# Fitting an antibody to sigma-70 region 4

The target is region 4 of sigma-70 from Mycoplasmatota, part of a factor that helps bacterial RNA polymerase recognise promoters. The site spans helices and a short loop, mixing acidic, polar and hydrophobic side chains.

Target sequence: MQNKKSLENLHRYSVLFEKYKNFLTQNQRQVFELYFYNDLSYAEVAEILATTRTNAYDTVKKAISKLEKLDEKMTN

Starting antibody Fv: VH: QVQLVQSGAEVKKPGASVKVSCKAFGYTSTNYFTHWVRQAPGQGLEWVGWIYPGSGRTNYAQKFQGRVTMTRDTSISTAYMELSRLRSDDTAVYYCARNHVLGLGFDIWGQGTMVTVSS VL: DIQMTQSPSSVSASVGDRVTIACRASESVLVYLNWYQQRPGKAPQLLIYAASNLASGVPSRFSGSGSGTDFTLTINSLQPEDFATYYCQQYFYWPRTFGGGTKLEIK

A model of the two together, with the target as the first chain:
């Protein structure tokens, strides 16, 4: 099981986020910041952004996936 | 006008507890974290923890785990920090501060509450 | 916990001078660094966020720069009201940690 908020993952995802955040939607950037930088639960993120817990979870996954794909392409 | 107003100074003996209040004016508390930061005399700033008033969820610095409890009463827009088993090195000014859930810094601070722990 | 080291611990300067204050993080915090100003007897106030962005209402004589582990706060053309202690704060890791402060004395 992947711990998305482990120290190693926070560092890795945050490096990617700072490199490529301009390619994310505003919603993806906000969800990323709330979930990772402010250490909020998916339920709390959903409440703040007026969405569902499932949508917050899916948005985190999509943001991470997009950042990883961008890094793969942009580094050669 | 946006402000945070804290309870008055406290003098306590070692082993006692203290509870400091922080009343919010002029904003919707569910859009902000409430942080607690302390400053010992002549020393720098030390983060104690935060509470999110929307859920009541808290996050404490490791140093304070087991001794600090942060709560809130949303009906009166007030956050509380309780520190137990006080010792002399807990003597400090205790600040509350707000941090917008989508923002990056602590933009409004309370005036501070001096807590003195002496025998 | 991430250690934040500020230098110098104090500095004396004259009105009109340029002052630079350094902040070093023990591990990279990317750009997640704030600066606060604390005047004697007052609560801190946010000055700069995300290493280089001025907070609302902050005069343009203040600027911040840096990323990773090394950051600076620069004050151009010091004014009498700039007499204060300045703190950096990282907000990349939990717990959020502050530097030890730099006391600026105006001659």
């Amino acid at each position: 099981m992947q711990n998305k908020k482990s120290l190693e993952n926070l560092h890795r995802y945050s490096v990617l986020f700072e490199k490529y955040k301009n390619f994310l939607t505003q919603n993806q950037r906000q969800v990323f910041e709330l979930y990772f930088y402010n250490d909020l639960s998916y339920a709390e993120v959903a409440e703040i952004l007026a969405t569902t817990r499932t949508n917050a979870y899916d948005t985190v996954k999509k943001a991470i996936s997009k950042l990883e794909k961008l890094d793969e392409k942009m580094t050669n | 006008q946006v402000q945070l107003v804290q309870s008055g100074a406290e003098v306590k003996k070692p082993g006692a507890s203290v509870k400091v209040s922080c009343k919010a004016f002029g904003y919707t508390s569910t859009n902000y974290f409430t942080h607690w930061v302390r400053q010992a005399p002549g020393q720098g700033l030390e983060w104690v923890g935060w509470i999110y008033p929307g859920s009541g969820r808290t996050n404490y610095a490791q140093k304070f785990q087991g001794r600090v409890t942060m709560t809130r009463d949303t009906s009166i827009s007030t956050a509380y920090m309780e520190l137990s088993r006080l010792r002399s090195d807990d003597t400090a000014v205790y600040y509350c501060a707000r941090n917008h859930v989508l923002g990056l810094g602590f933009d409004i601070w309370g005036q501070g509450t001096m807590v003195t722990v002496s025998s | 916990d991430i250690q934040m080291t500020q230098s110098p611990s104090s500095v004396s300067a004259s009105v009109g001078d340029r002052v630079t204050i350094a902040c070093r993080a023990s591990e990279s915090v990317l750009v997640y660094l704030n600066w606060y100003q604390q005047r004697p007897g007052k609560a801190p106030q946010l000055l700069i966020y995300a290493a280089s962005n001025l907070a609302s209402g902050v005069p343009s004589r203040f600027s911040g720069s840096g990323s990773g582990t090394d950051f600076t706060l620069t004050i151009n053309s010091l004014q009498p009201e700039d007499f204060a202690t300045y703190y950096c704060q990282q907000y990349f890791y939990w717990p959020r940690t502050f530097g030890g402060g730099t006391k600026l004395e105006i001659k």

Binder residues are marked HC (heavy chain) or LC (light chain); unmarked residues are the target's. Numbering is sequential along each chain. All structures and outcomes here are computed, not measured. Each mutant is built on the current lead, and its mutations carry forward only if it improves on that lead.

## 1. LC Trp94→Tyr

How does LC Trp94→Tyr alter the interaction with the target?

Result: The predicted interaction is essentially unaltered.

Tryptophan rests against Asn38 and Asp39. Tyrosine keeps the Asp39 contact and hydrogen-bonds to the Asn38 backbone, apparently an even trade.

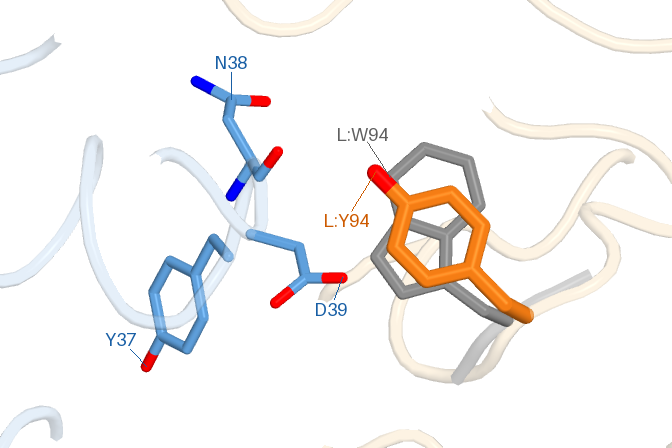
LC Trp94→Tyr, with the old side chain gray, the new one orange, and target Tyr37, Asn38 and Asp39 blue. These views use one predicted model apiece and draw its polar contacts as dashes; the text counts only contacts that most of the models share.

## 2. HC Arg57→Asn

Would you expect HC Arg57→Asn to destabilise the complex?

Result: Yes, the complex is predicted to be less stable.

Arginine forms a salt bridge with Glu44 and hydrogen-bonds to the Asp39 backbone. The mutant cannot be placed reliably, but asparagine may be too short to lie against Glu44.

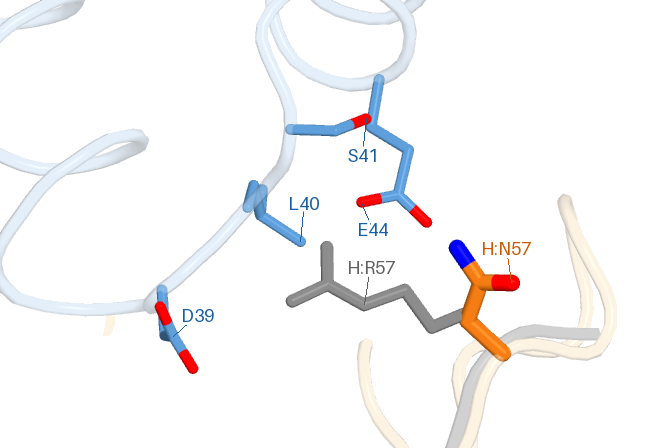
HC Arg57→Asn, overlaid on the earlier pose near Asp39 and Glu44.

## 3. LC Tyr32→Arg

Does the LC Tyr32→Arg mutant still hold onto the target as well as before?

Result: Yes, and even better in the model. It becomes the current lead.

Tyrosine hydrogen-bonds to Glu18 and Tyr37. Arginine stays against Tyr37 and pairs with Glu33, its positive charge plausibly suiting this acidic patch. Elsewhere, LC Tyr93 gains contact with Leu10, and LC Arg96 hydrogen-bonds to Asn38.

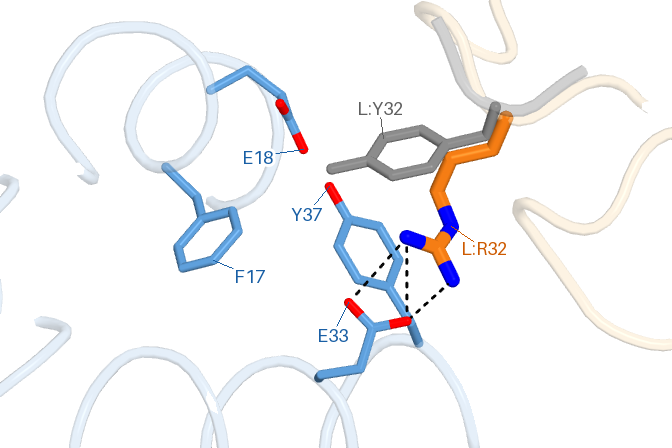
LC Tyr32→Arg beside Glu18, Glu33 and Tyr37.

## 4. HC Ser55→Lys

Could HC Ser55→Lys give the binder a tighter hold?

Result: No, the predicted hold stays similar.

Serine hydrogen-bonds to Glu44. Lysine, despite its charge, forms no salt bridge and only grazes Ala43. The bond from LC Arg96 to Asn38 also goes, suggesting neither hydrogen bond is essential.

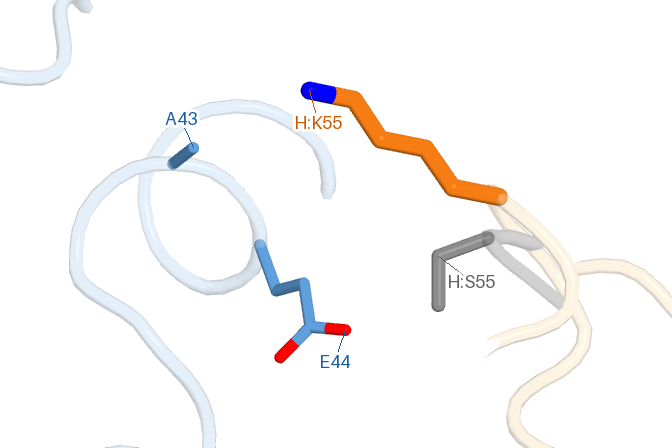
HC Ser55→Lys near Ala43 and Glu44.

## 5. HC Phe33→Trp, HC Ser55→Thr, HC Arg57→His

Do these three mutations weaken or strengthen binding?

Result: They greatly weaken predicted binding.

In the lead, HC Phe33 sits against Asn38 and Leu40, while the other two residues engage Glu44. No dependable pose emerges for the mutant. A bulkier ring or the missing salt bridge could contribute, but their effects cannot be separated.

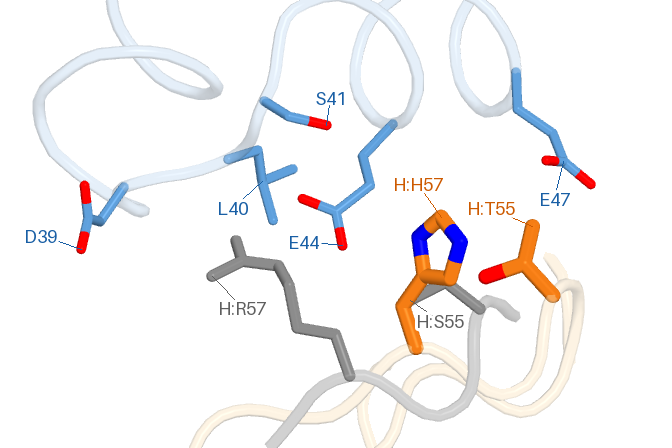
HC Arg57→His and HC Ser55→Thr near Asp39 and Glu44.

## 6. HC Ser55→His, HC Leu102→Ala, LC Tyr93→Ser

Would one expect this mutant to bind less well than the current lead?

Result: Yes, far weaker binding is predicted.

HC Ser55 bonds to Glu44, HC Leu102 covers Gln30, Glu33 and Leu34, and LC Tyr93 meets Leu7 and Leu10. The new contacts are uncertain, but shrinking two large side chains probably removes hydrophobic packing.

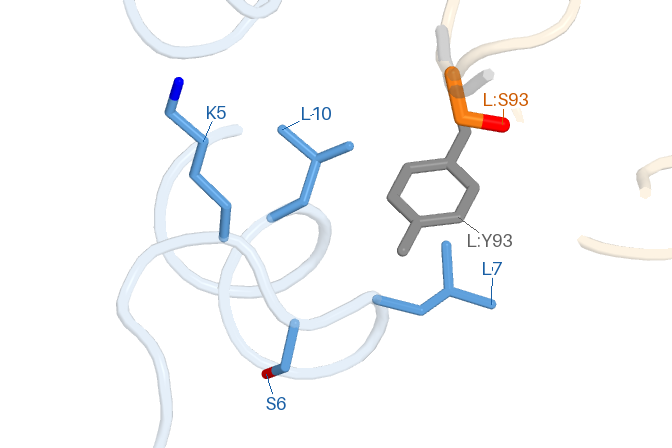
LC Tyr93→Ser beside Leu7 and Leu10.

## 7. HC Phe33→Tyr, LC Tyr93→Thr

How does this pair of mutations change the interaction?

Result: The modelled interaction is sharply diminished.

The first adds a hydroxyl to the ring facing Asn38 and Leu40; the second removes the ring lying on Leu7 and Leu10. Either crowding or lost packing could matter, and there is no trustworthy pose to tell which.

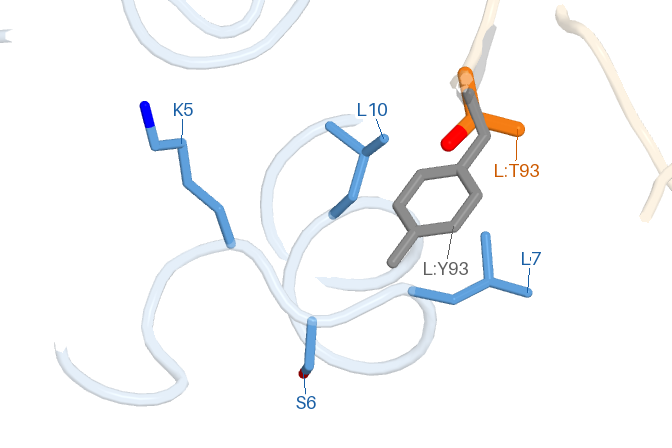
LC Tyr93→Thr beside Leu7 and Leu10.

## 8. HC Tyr52→Phe, HC Arg57→Ser, HC Leu102→Gln

Would you expect this trio to destabilise the complex?

Result: Yes, severe destabilisation is predicted.

HC Tyr52 touches Ile48, HC Arg57 pairs with Glu44, and HC Leu102 lies against Leu34. The mutant's placement is unresolved. Serine's short reach and glutamine's polarity beside a target leucine are both plausible costs.

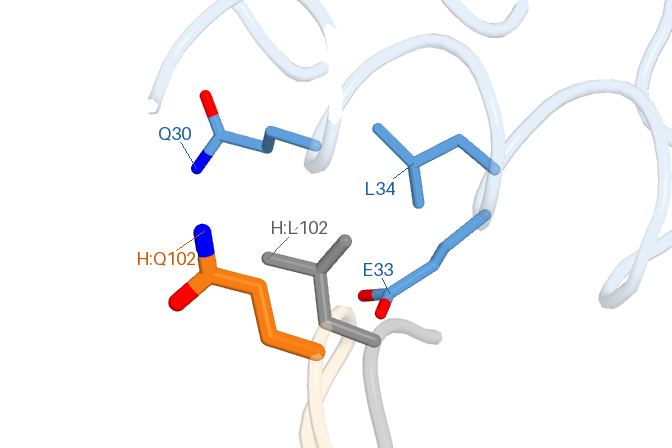
HC Leu102→Gln near Gln30, Glu33 and Leu34.

## 9. LC Arg96→Ser

Does the LC Arg96→Ser mutant hold on as well as before?

Result: No, it is predicted to hold on less well.

Arginine hydrogen-bonds to Asn38 and the Tyr37 backbone. Serine makes no lasting contact, probably for lack of reach. The salt bridge from LC Arg32 to Glu33 disappears too.

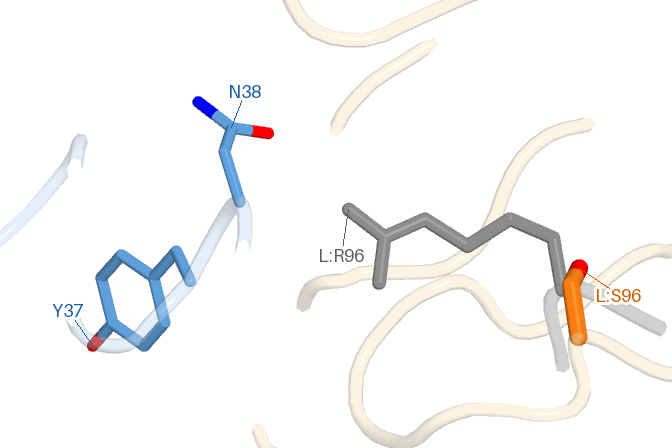
LC Arg96→Ser near Tyr37 and Asn38.

## 10. HC Arg57→Tyr

Could HC Arg57→Tyr tighten the binder's hold?

Result: No, the computed hold is much the same.

Tyrosine gives up the salt bridge and the Asp39 backbone bond but still leans on Glu44. HC Ser55 lets go of Glu44, while HC Trp50 gains contact with Leu40. Packing apparently can stand in for charge here.

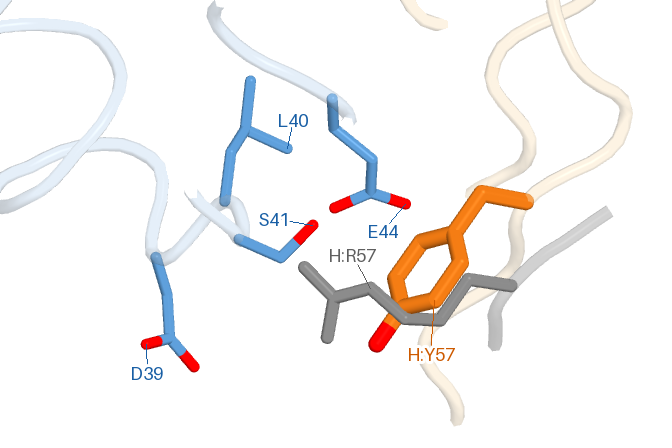
HC Arg57→Tyr near Asp39, Leu40 and Glu44.

## 11. HC Ser55→Asn, LC Arg32→Tyr, LC Trp94→Lys

Does this combination weaken or strengthen binding?

Result: It weakens predicted binding by a wide margin.

It undoes the arginine that pairs with Glu33, changes a hydrogen-bond partner of Glu44, and puts lysine where a ring brushes Tyr37, Asn38 and Asp39. Without a reliable pose, the loss cannot be traced to one mutation.

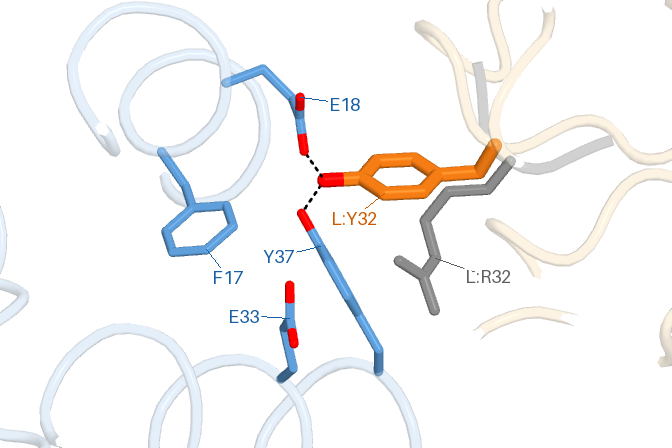
LC Arg32→Tyr beside Glu18, Glu33 and Tyr37.

## 12. HC Asn99→Gln, LC Arg32→Leu, LC Trp94→Tyr

Would one anticipate weaker binding from this mutant than from the current lead?

Result: No, better binding is predicted. All three mutations carry forward.

HC Gln99, one carbon longer than asparagine, reaches Asn38 with a new hydrogen bond. LC Leu32 loses the Glu33 salt bridge but stays on Tyr37, and LC Tyr94 settles against Asp39, which tryptophan only brushes.

Elsewhere, LC Leu30 picks up Glu18, while LC Tyr93 loses Leu10 and LC Arg96 loses its Asn38 bond. The credit belongs to the combination.

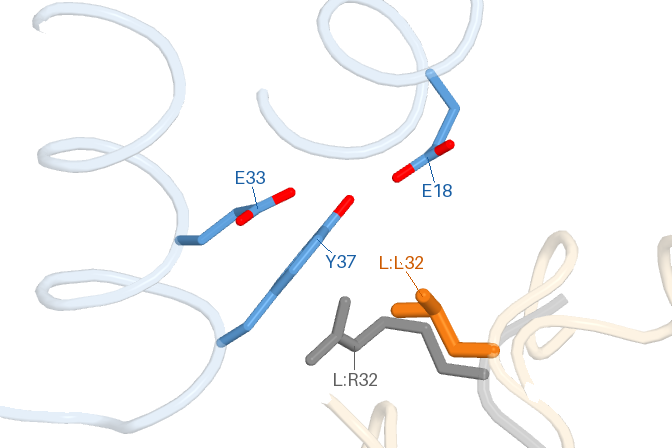
LC Arg32→Leu beside Glu18, Glu33 and Tyr37.

## 13. HC Tyr52→Leu, HC Leu104→Ile, LC Leu32→Arg

How do these mutations affect the interaction?

Result: They leave the predicted interaction about the same.

LC Arg32 keeps Tyr37 and adds salt bridges to Glu18 and Glu33. However, HC Leu52 loses Ile48, HC Gln99 its Asn38 bond, and HC Val101 its Leu34 contact. Neither side chain at HC 104 engages the target steadily. Gains and losses may cancel.

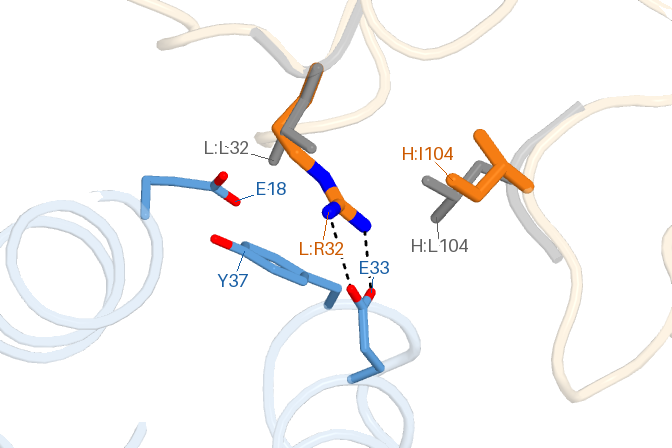
LC Leu32→Arg and HC Leu104→Ile with Glu18, Glu33 and Tyr37.

## 14. HC Phe33→Thr, HC Val101→Ser, LC Phe92→Leu

Would you expect these changes to make the complex less stable?

Result: Yes, far less stable in the model.

HC Phe33 covers Asn38 and Leu40, HC Val101 meets Leu34 and Ile48, and LC Phe92 nestles among Leu10, His11, Ser14 and Tyr37. The new pose is uncertain, but every replacement is smaller, so packing probably suffers.

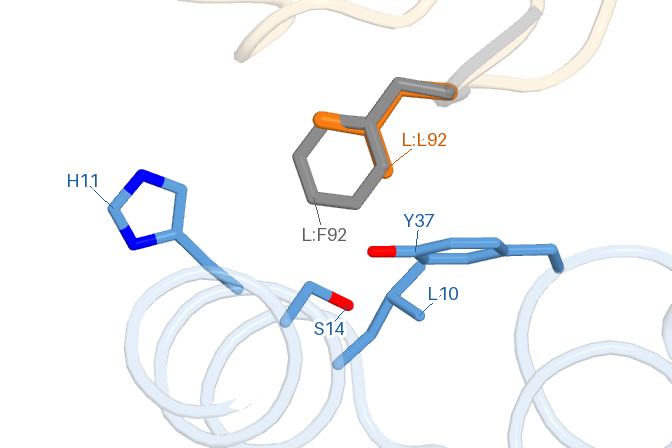
LC Phe92→Leu, overlaid on the earlier pose among Leu10, His11, Ser14 and Tyr37.

## 15. HC Trp50→Leu, LC Tyr91→Val

Does this double mutant still hold the target as well as before?

Result: Yes, and it is predicted to hold even better. It becomes the current lead.

HC Trp50 only skims Asn38, and neither LC Tyr91 nor either replacement touches the target consistently. The contacts do not explain this gain.

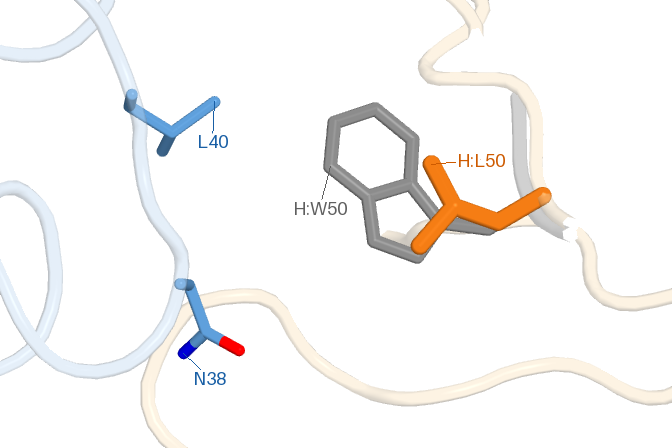
HC Trp50→Leu near Asn38 and Leu40.

## 16. HC Gly103→Phe

Could HC Gly103→Phe give the binder a tighter hold?

Result: Yes, a tighter hold is predicted, and the mutation is kept.

Glycine lightly brushes Asn38, and phenylalanine makes no persistent contact. Neighbouring HC Leu104, though, now rests on Tyr37. Replacing flexible glycine may favour a better-fitting shape of this loop, CDR-H3.

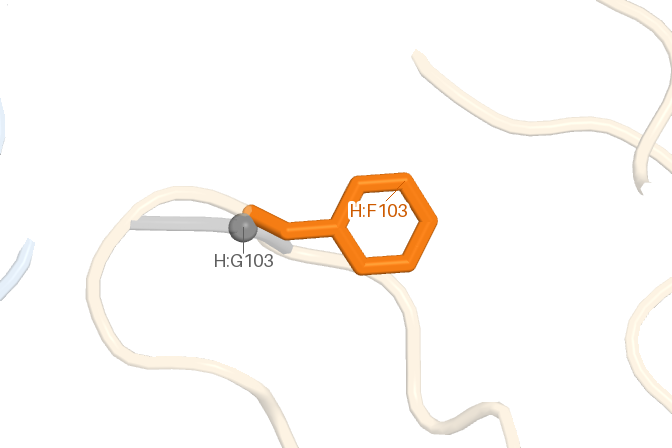
HC Gly103→Phe, with no target residue close enough to draw.

## 17. LC Leu30→Gly

Does LC Leu30→Gly weaken or strengthen binding?

Result: It weakens predicted binding drastically.

Leucine lies across Ser14, Val15 and Glu18. Glycine has no side chain to cover that helix face, which likely explains the loss. A new contact between HC Tyr52 and Glu44 does not compensate.

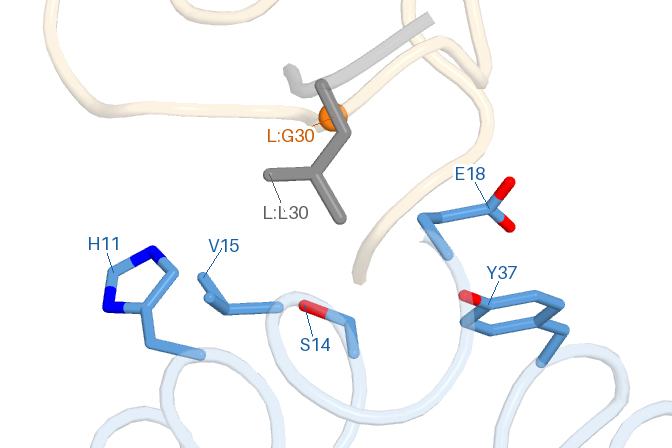
LC Leu30→Gly near Ser14, Val15 and Glu18.

## What this target wants

The best design is mutant 16, predicted to bind far better than the start. It carries HC Trp50→Leu, HC Asn99→Gln, HC Gly103→Phe, LC Tyr32→Leu, LC Tyr91→Val and LC Trp94→Tyr.

Final sequence: VH: QVQLVQSGAEVKKPGASVKVSCKAFGYTSTNYFTHWVRQAPGQGLEWVGLIYPGSGRTNYAQKFQGRVTMTRDTSISTAYMELSRLRSDDTAVYYCARQHVLFLGFDIWGQGTMVTVSS VL: DIQMTQSPSSVSASVGDRVTIACRASESVLVLLNWYQQRPGKAPQLLIYAASNLASGVPSRFSGSGSGTDFTLTINSLQPEDFATYYCQQVFYYPRTFGGGTKLEIK

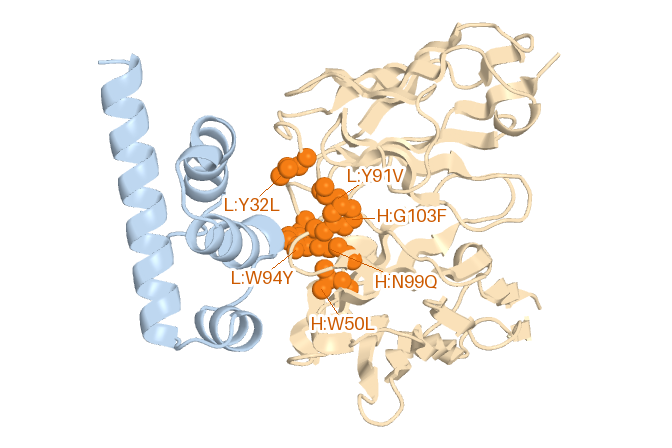
The final complex, with the target pale blue, the binder pale orange, and side chains that differ from the start as orange spheres.

The predictions favour hydrophobic cover on the target's helices, most clearly LC Leu30 over Val15. They also support keeping rings at LC Phe92, LC Tyr93 and HC Phe33, and aliphatic side chains at HC Val101 and HC Leu102 against Leu34, although these positions are only tested in combinations.

At polar contacts, reach appears to matter. The favoured design has LC Arg96 bonding to the Tyr37 backbone and HC Gln99 to Asn38. HC 57 does best with a side chain that reaches Glu44, either arginine or tyrosine. At LC 32, arginine and leucine both work against Tyr37, so a salt bridge seems optional. Indirect changes count too: the predictions prefer HC Phe103, and HC Leu50 together with LC Val91.

What they discourage is stripping LC Leu30 to glycine, swapping HC Arg57 or LC Arg96 for short polar residues, and shrinking several packing side chains at once.